# Antibody edits against stage II sporulation protein AA

The target was stage II sporulation protein AA, an anti-sigma F factor antagonist from Geodermatophilaceae, or possibly one domain of it. Its binding site was largely helical and mixed hydrophobic with basic side chains.

Target sequence: MDETTAPRAQGGTGQEHGTGGTTEVTTALEGDVATLTVTGELTEEARRPLVRTMTDLLLAEPGLRRVRLDTRAVSYVNSAGMAVLVQLQKLGQPRGVELVLVAPPAAVARPLQLSGLWLRFPVEE

Starting antibody Fv: VH: EVQLVESGAEVVKPGASVKMSCKASGYTFTDYQLHWIKQTPGQGLEWIGAIYPLSGRTSYTQKFKVKATLTSDKSSSTAYMQLSSLTSEDSAVYFCARDNEGDDGGLDYWGQGTSVTVSS VL: DIVMTQSPASLTVSLGQRATISCRASKSDDDDDDNYLHWYQQRPGQPPKLLIYLVSNLHSGVPARFNGSGSGTDFTLNIHPVEEEDAATYYCQHNGEPKATFGSGTKLEIK

A model of the two together, with the target as the first chain:
Amino acid sequence: MDETTAPRAQGGTGQEHGTGGTTEVTTALEGDVATLTVTGELTEEARRPLVRTMTDLLLAEPGLRRVRLDTRAVSYVNSAGMAVLVQLQKLGQPRGVELVLVAPPAAVARPLQLSGLWLRFPVEE
Amino acid sequence: EVQLVESGAEVVKPGASVKMSCKASGYTFTDYQLHWIKQTPGQGLEWIGAIYPLSGRTSYTQKFKVKATLTSDKSSSTAYMQLSSLTSEDSAVYFCARDNEGDDGGLDYWGQGTSVTVSS
Amino acid sequence: DIVMTQSPASLTVSLGQRATISCRASKSDDDDDDNYLHWYQQRPGQPPKLLIYLVSNLHSGVPARFNGSGSGTDFTLNIHPVEEEDAATYYCQHNGEPKATFGSGTKLEIK
Repeated sequence: MDETTAPRAQGGTGQEHGTGGTTEVTTALEGDVATLTVTGELTEEARRPLVRTMTDLLLAEPGLRRVRLDTRAVSYVNSAGMAVLVQLQKLGQPRGVELVLVAPPAAVARPLQLSGLWLRFPVEE
Repeated sequence: EVQLVESGAEVVKPGASVKMSCKASGYTFTDYQLHWIKQTPGQGLEWIGAIYPLSGRTSYTQKFKVKATLTSDKSSSTAYMQLSSLTSEDSAVYFCARDNEGDDGGLDYWGQGTSVTVSS
Repeated sequence: DIVMTQSPASLTVSLGQRATISCRASKSDDDDDDNYLHWYQQRPGQPPKLLIYLVSNLHSGVPARFNGSGSGTDFTLNIHPVEEEDAATYYCQHNGEPKATFGSGTKLEIK
């Protein structure tokens, strides 16, 4: 029995961004707050490093209360990247771990606003 | 079977406040933004504002920033709107509606409306 | 602050003919995507119903005689052929910022 009855993956949105951007994620931990710094593009390629980092933090830090996602250096966001942000937030929900967007630039804020997701995320400066 | 069930009609005096509710069922309450819309008899739809229950964040049109206060209670899957300092111009039907987050967009489910009558 | 202007305010169309409803958004310098435009149908005594989302996509269960089109600041809802159950008020809505705006509405009557 297949473990997932995933929706039909339509692959059409799987096309790479034409500029060939890369996604880098770095992590800093201070007390019960982690800061994940994302550089480059928030697309499907960002899913694996961000989800792995988030799940590793949740496993390693039972006292974790907040994950600050620093997106100041993000230059592009598409629908897949926004889905990654939602996925990260949902990963923290069972433990009450809050995902917060830190100073999101227009390149992040505007796609979220247009997609009706802007108010979903707490924001700090 | 998504449902939004709004509280019953209100008849209130000028200067009073009213708090109406919108109880959601059939979906994960915290995953969808809820909007509030005013409809005055013989007039169109006027957007008041929205709340995202997960974050508690709100947005209002300028006209309603002082008039309306949006809140929600995650444990009861209920959104609330309080209208303050009521005047006859606040007499209307007030709808709550769910924003279809993601690719589909639009307000896909609506409550039945709460009628507010401000009577001197 | 986007203003949505609908025309006409009311429209009377014979059964089986075409109804055309226009919606114009005020210009926004910050938007490179004015396609967050939706249409709603409101029959008398009922709440509005989502009809078309993102300019041209039919919401589930909406008949193919409804057609949305447009781009930039000018959008159109076409109903062809018009049927008796289409008698309603139609609203456009822009929902591309933390705030949303409805058009003034177009009342469609069927002869």

All structures and binding outcomes were computed from models, not measured. H: and L: mark the antibody's heavy and light chains, each numbered sequentially, and unprefixed residues belong to the target. Each round edited the parent, the best design up to that point.

## Contacts around R120 and R110

Round 1 tested H:E101→D in CDR-H3, where the glutamate lay against L117 and formed a salt bridge with R120. With this edit in place, the binder was predicted to underperform the parent by a wide margin. No reliable pose emerged. Charge was conserved, so side-chain length may have mattered in this setting.

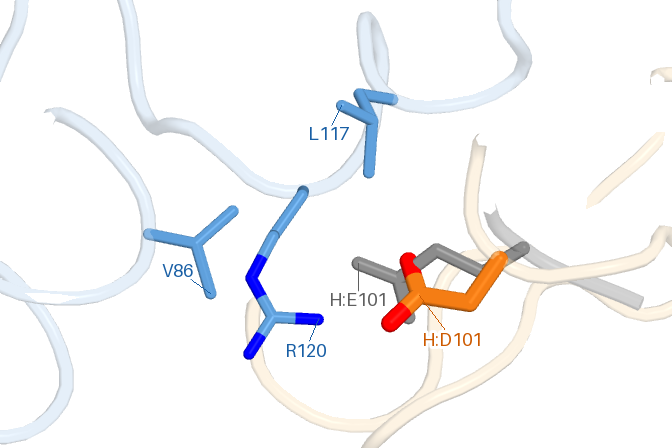
H:E101→D near V86, L117 and R120, with the old side chain gray, the new one orange and target residues blue. Each close-up shows one of several predicted models, with close polar atoms joined by dashes; some don't hold up in repeat predictions, and the text doesn't count them.

Round 2 combined H:Q33→R, H:L54→E, H:S55→L and L:D30→E. H:Q33 and H:S55 had hydrogen-bonded to the backbones of G116 and L119, respectively, and H:S55 also touched P122. H:L54 rested on Q89 and R120, while L:D30 grazed R110. The edits left a much weaker predicted binder that could not be placed with confidence. Disrupted backbone bonding was one possible cause.

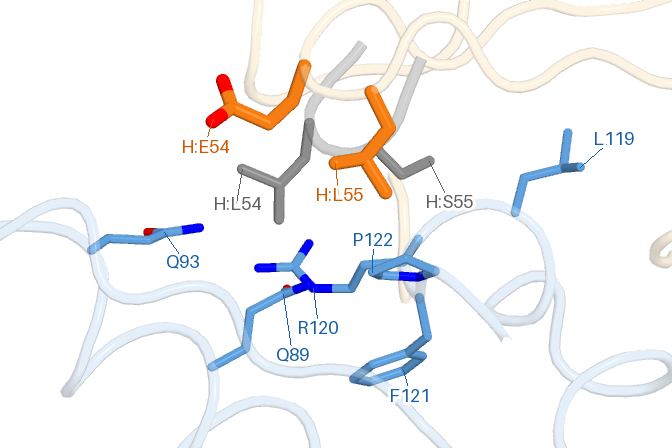
H:S55→L and H:L54→E near Q89, Q93, L119 and R120.

Round 3 paired H:Q33→D, at the G116 hydrogen bond, with L:D31→Y, at a CDR-L1 salt bridge to R110. Predicted affinity fell. In a shifted pose, the tyrosine lay against V77 and P111 and hydrogen-bonded to the V77 backbone. H:D33 met L119, while H:L54 left Q89 and R120. A charge beside leucine may have been costly, but the edits were not separated.

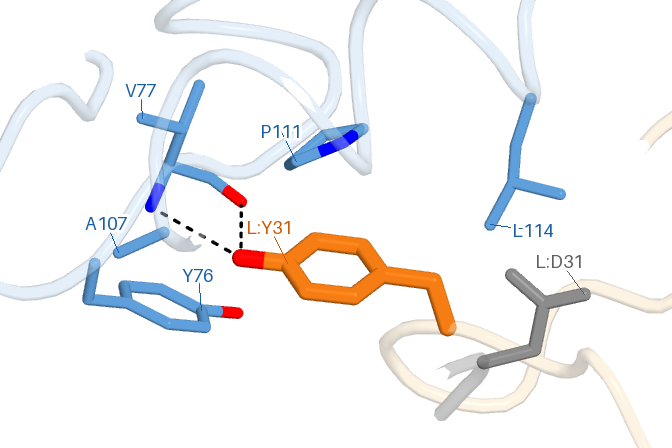
L:D31→Y near Y76, V77 and P111, with the old binder laid onto the new pose.

## The light chain over Q113 and L114

Round 4 introduced L:P98→G and L:K99→P in CDR-L3. The original proline touched Q113, and the lysine had no lasting contact. The binder was predicted to grip far worse, and its placement was uncertain. Moving the proline may have reshaped the loop.

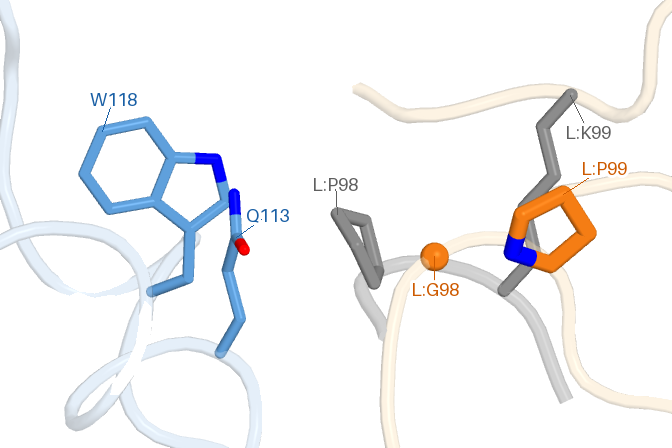
L:P98→G and L:K99→P near Q113 and W118.

Round 5 tested L:H59→E in CDR-L2, where the histidine made no stable target contact. The variant roughly matched the parent in predicted binding and was not adopted. The glutamate also stayed clear of the target, which probably explained the similar result, although H:S55 lost contact with P122.

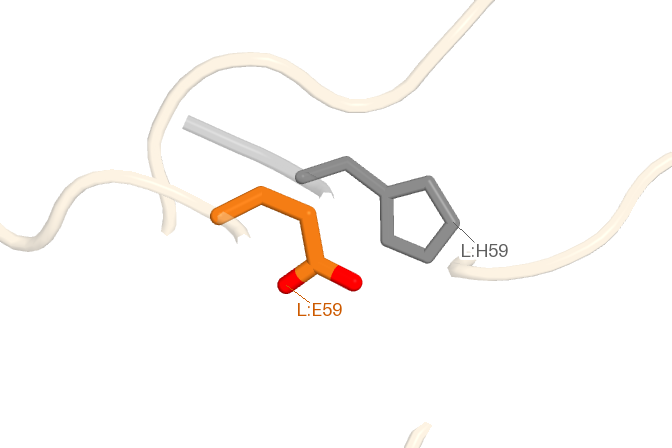
L:H59→E, with no target residue close enough to draw.

Round 6 joined L:Y36→W with L:E97→F. The tyrosine had packed against L114, and the glutamate had brushed R110 and Q113. The pair left the binder much weaker in prediction, without a dependable pose. Added bulk or the loss of an acid near R110 could have been responsible.

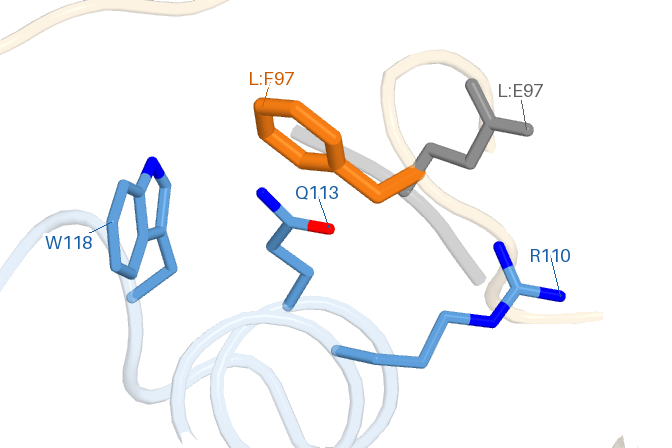
L:E97→F near R110, Q113 and W118.

## The heavy chain around L117 and L119

Round 7 tested H:D103→F in CDR-H3, where the aspartate only skimmed S79. Computed affinity dropped. The ring found a hydrophobic patch of M82, A83, V86 and L117, but the pose shifted. H:D31 lost its salt bridges to K90 and R120, and H:L54 left Q89. These losses may have outweighed the new packing.

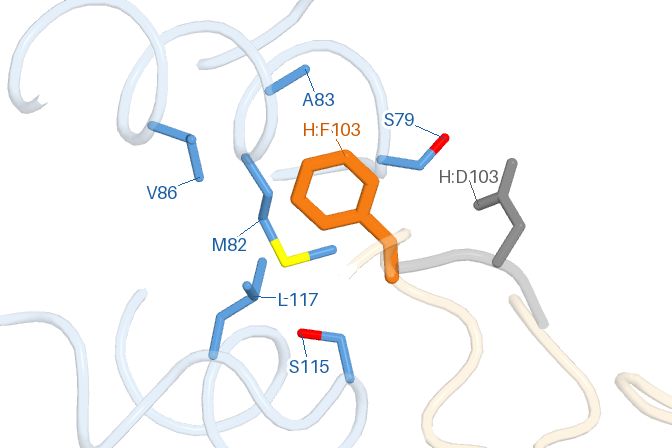
H:D103→F near M82, A83, V86 and L117.

Round 8 combined H:Y52→R, H:G102→S, L:D31→E and L:P98→D. H:Y52, in CDR-H2, had packed against L119 and R120 and hydrogen-bonded to the latter. H:G102 grazed S115, L:D31 paired with R110, and L:P98 touched Q113. The modelled grip was far worse, and no convincing pose was found. An arginine facing R120 might have been repelled, though any of the edits could have contributed.

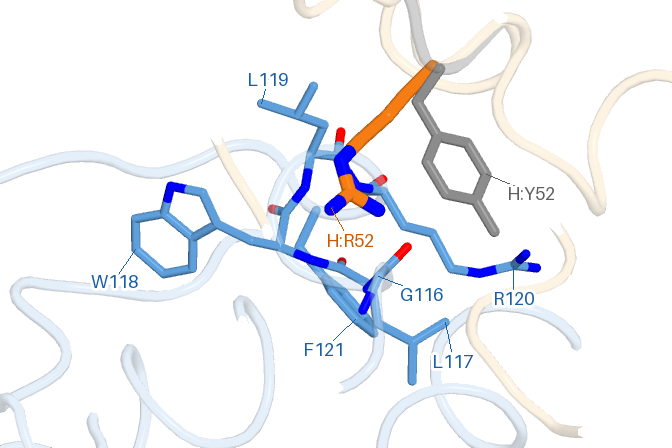
H:Y52→R near L119 and R120, with the variant laid onto the earlier design's pose.

## CDR-L1, CDR-L3 and their target neighbors

Round 9 made L:D29→F, L:D30→S, L:D31→Y and L:A100→P. L:D31 had bridged to R110 and L:D30 had brushed it, while the others had no persistent contact. With these edits, the binder was predicted to outperform the parent, and all four were carried forward.

The pose shifted, and L:Y31 repeated its round 3 contacts with V77 and P111. L:F29 and L:S30 lightly touched L114, while L:P100 stayed off the target. H:L54 traded R120 for Q93, H:R57 bonded to the L119 backbone, and H:D31 lost its salt bridges. A less acidic, more aromatic loop plausibly suited this nonpolar surface, but no single edit could be credited.

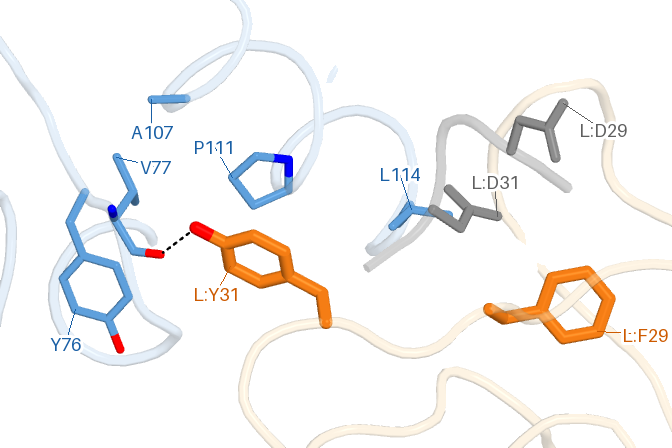
L:D31→Y and L:D29→F near V77, P111 and L114, with the old binder laid onto the new pose.

Round 10 applied H:S59→V, L:Y31→L, L:H94→I and L:G96→I. L:Y31 held V77 and P111, and L:H94 rested on L114. H:S59 grazed L119, and L:G96 grazed Q113, L114 and G116. The result was a far weaker predicted binder with no trustworthy pose. Leucine could not supply the tyrosine's hydrogen bond, and isoleucine may have crowded the glycine's position.

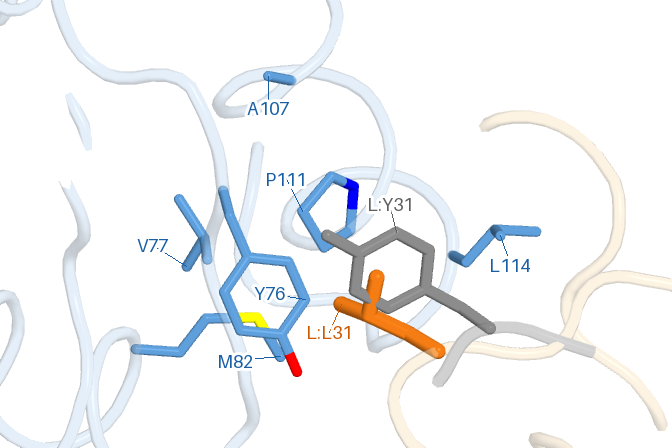
L:Y31→L near V77 and P111, with the variant laid onto the earlier design's pose.

Round 11 introduced L:F29→W, L:D32→Y, L:N95→Y and L:G96→V. L:D32 had lain against Y76 and hydrogen-bonded to it. The others made only glancing contacts, between Q113 and G116. Expected affinity fell sharply, and the pose was unresolved. Every edit added bulk, and L:G96 again became branched, so crowding was a plausible cause.

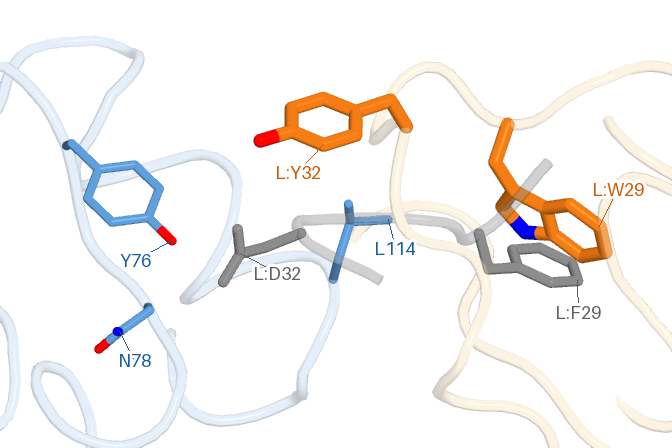
L:D32→Y and L:F29→W near Y76, N78 and L114, with the variant laid onto the earlier design's pose.

## CDR-H2 and the loops flanking L117

Round 12 paired H:Y52→N with H:E101→D. In this parent, the tyrosine hydrogen-bonded to Q89 and packed against L119 and R120, while the glutamate touched L117 and bridged to R120. The binder was predicted to grip worse. H:N52 bonded to the L119 and R120 backbones, and H:D101 kept the salt bridge, but neither retained its predecessor's packing. Lost nonpolar contact may therefore have been the cost.

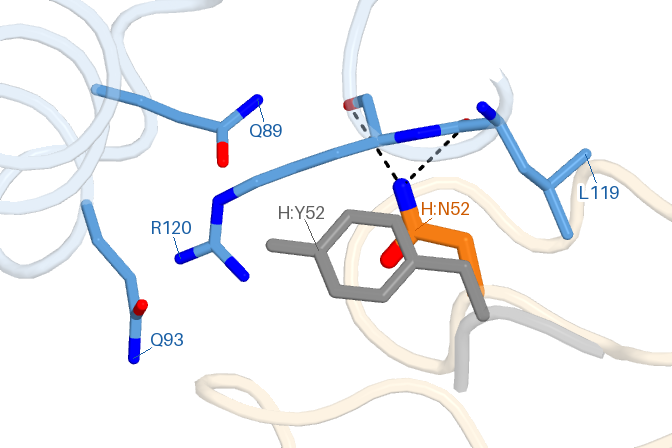
H:Y52→N near Q89, L119 and R120.

Round 13 tested H:Y52→L alone, replacing the same tyrosine beside Q89, L119 and R120. The variant outperformed the parent in predicted binding and took its place. Leucine packed against R120, and H:D31 regained its salt bridge to K90. The Q89 hydrogen bond thus appeared dispensable. A compact nonpolar side chain may have fitted better along the arginine's aliphatic stem.

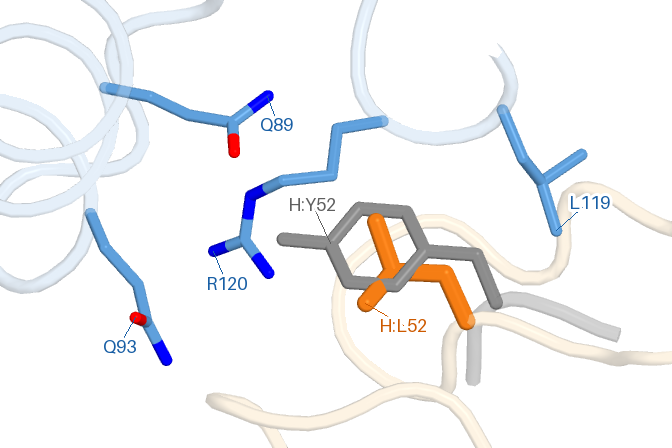
H:Y52→L near Q89, L119 and R120.

Round 14 combined H:D103→F and L:P98→G, at positions that now had no sustained target contact. The pair left a stronger predicted binder and was kept. H:F103 packed against L117, while L:G98 lightly touched Q113, W118 and L119. H:Q33 gained contact with R120, framework residue H:W47 with L119, and H:R57 with F121. H:E101 let go of L117 and R120, and L:H94 of L114.

Both edits had appeared in poorer variants, in rounds 7 and 4. Their value probably depended on the altered parent or on accompanying edits.

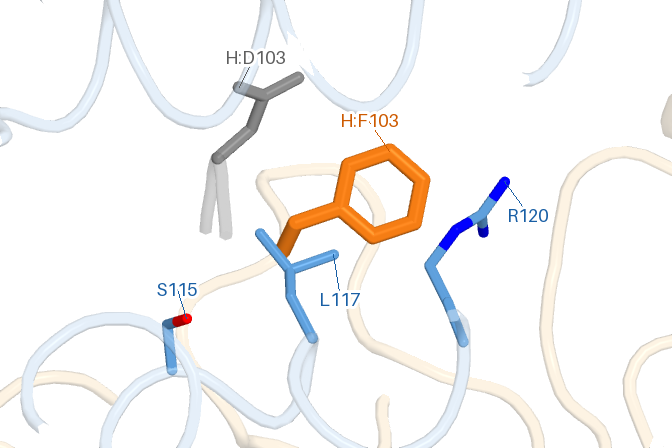
H:D103→F near S115, L117 and R120, with the old binder laid onto the new pose.

## The interface as a whole

The round 14 design was the best overall, with a confidently modelled interface and far better predicted binding than the start. It carried H:Y52→L, H:D103→F, L:D29→F, L:D30→S, L:D31→Y, L:P98→G and L:A100→P.

Final sequence: VH: EVQLVESGAEVVKPGASVKMSCKASGYTFTDYQLHWIKQTPGQGLEWIGAILPLSGRTSYTQKFKVKATLTSDKSSSTAYMQLSSLTSEDSAVYFCARDNEGFDGGLDYWGQGTSVTVSS VL: DIVMTQSPASLTVSLGQRATISCRASKSFSYDDDNYLHWYQQRPGQPPKLLIYLVSNLHSGVPARFNGSGSGTDFTLNIHPVEEEDAATYYCQHNGEGKPTFGSGTKLEIK

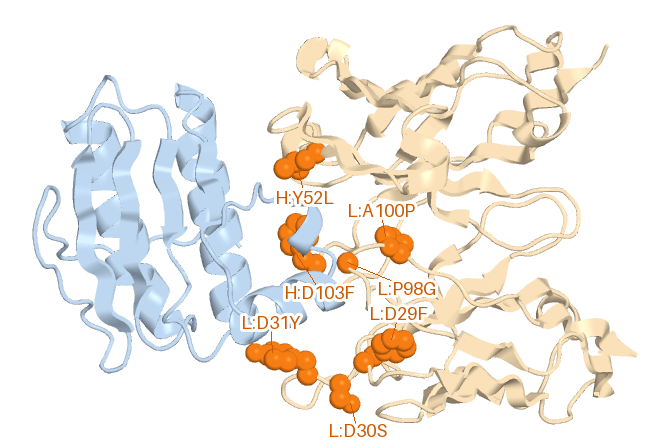
The final complex, with the target pale blue, the binder pale orange and side chains differing from the start as orange spheres.

The predictions favored nonpolar cover across L114, L117, L119 and R120. Aromatic L:F29 and L:Y36 met L114, H:F103 met L117, and H:W47 met L119. Leucine at H:52 against R120 was the only individually tested gain. Nearby, H:L54 lay against Q89, K90 and Q93.

Polar contacts framed this surface, many of them to the target backbone: L:Y31 to V77, L:N95 to L114, H:Q33 to G116, and H:R57 to L119 and F121. Aspartates served at H:31 beside K90 and at L:32 beside Y76. Pairing every target arginine with an acid appeared unnecessary, since the best design lacked the original salt bridges to R110 and R120.

The predictions argued against shortening H:E101 to aspartate. More tentatively, because the edits came in groups, they disfavored charge at H:33, arginine or asparagine at H:52, branched residues at L:96, and tryptophan in place of L:F29 or L:Y36.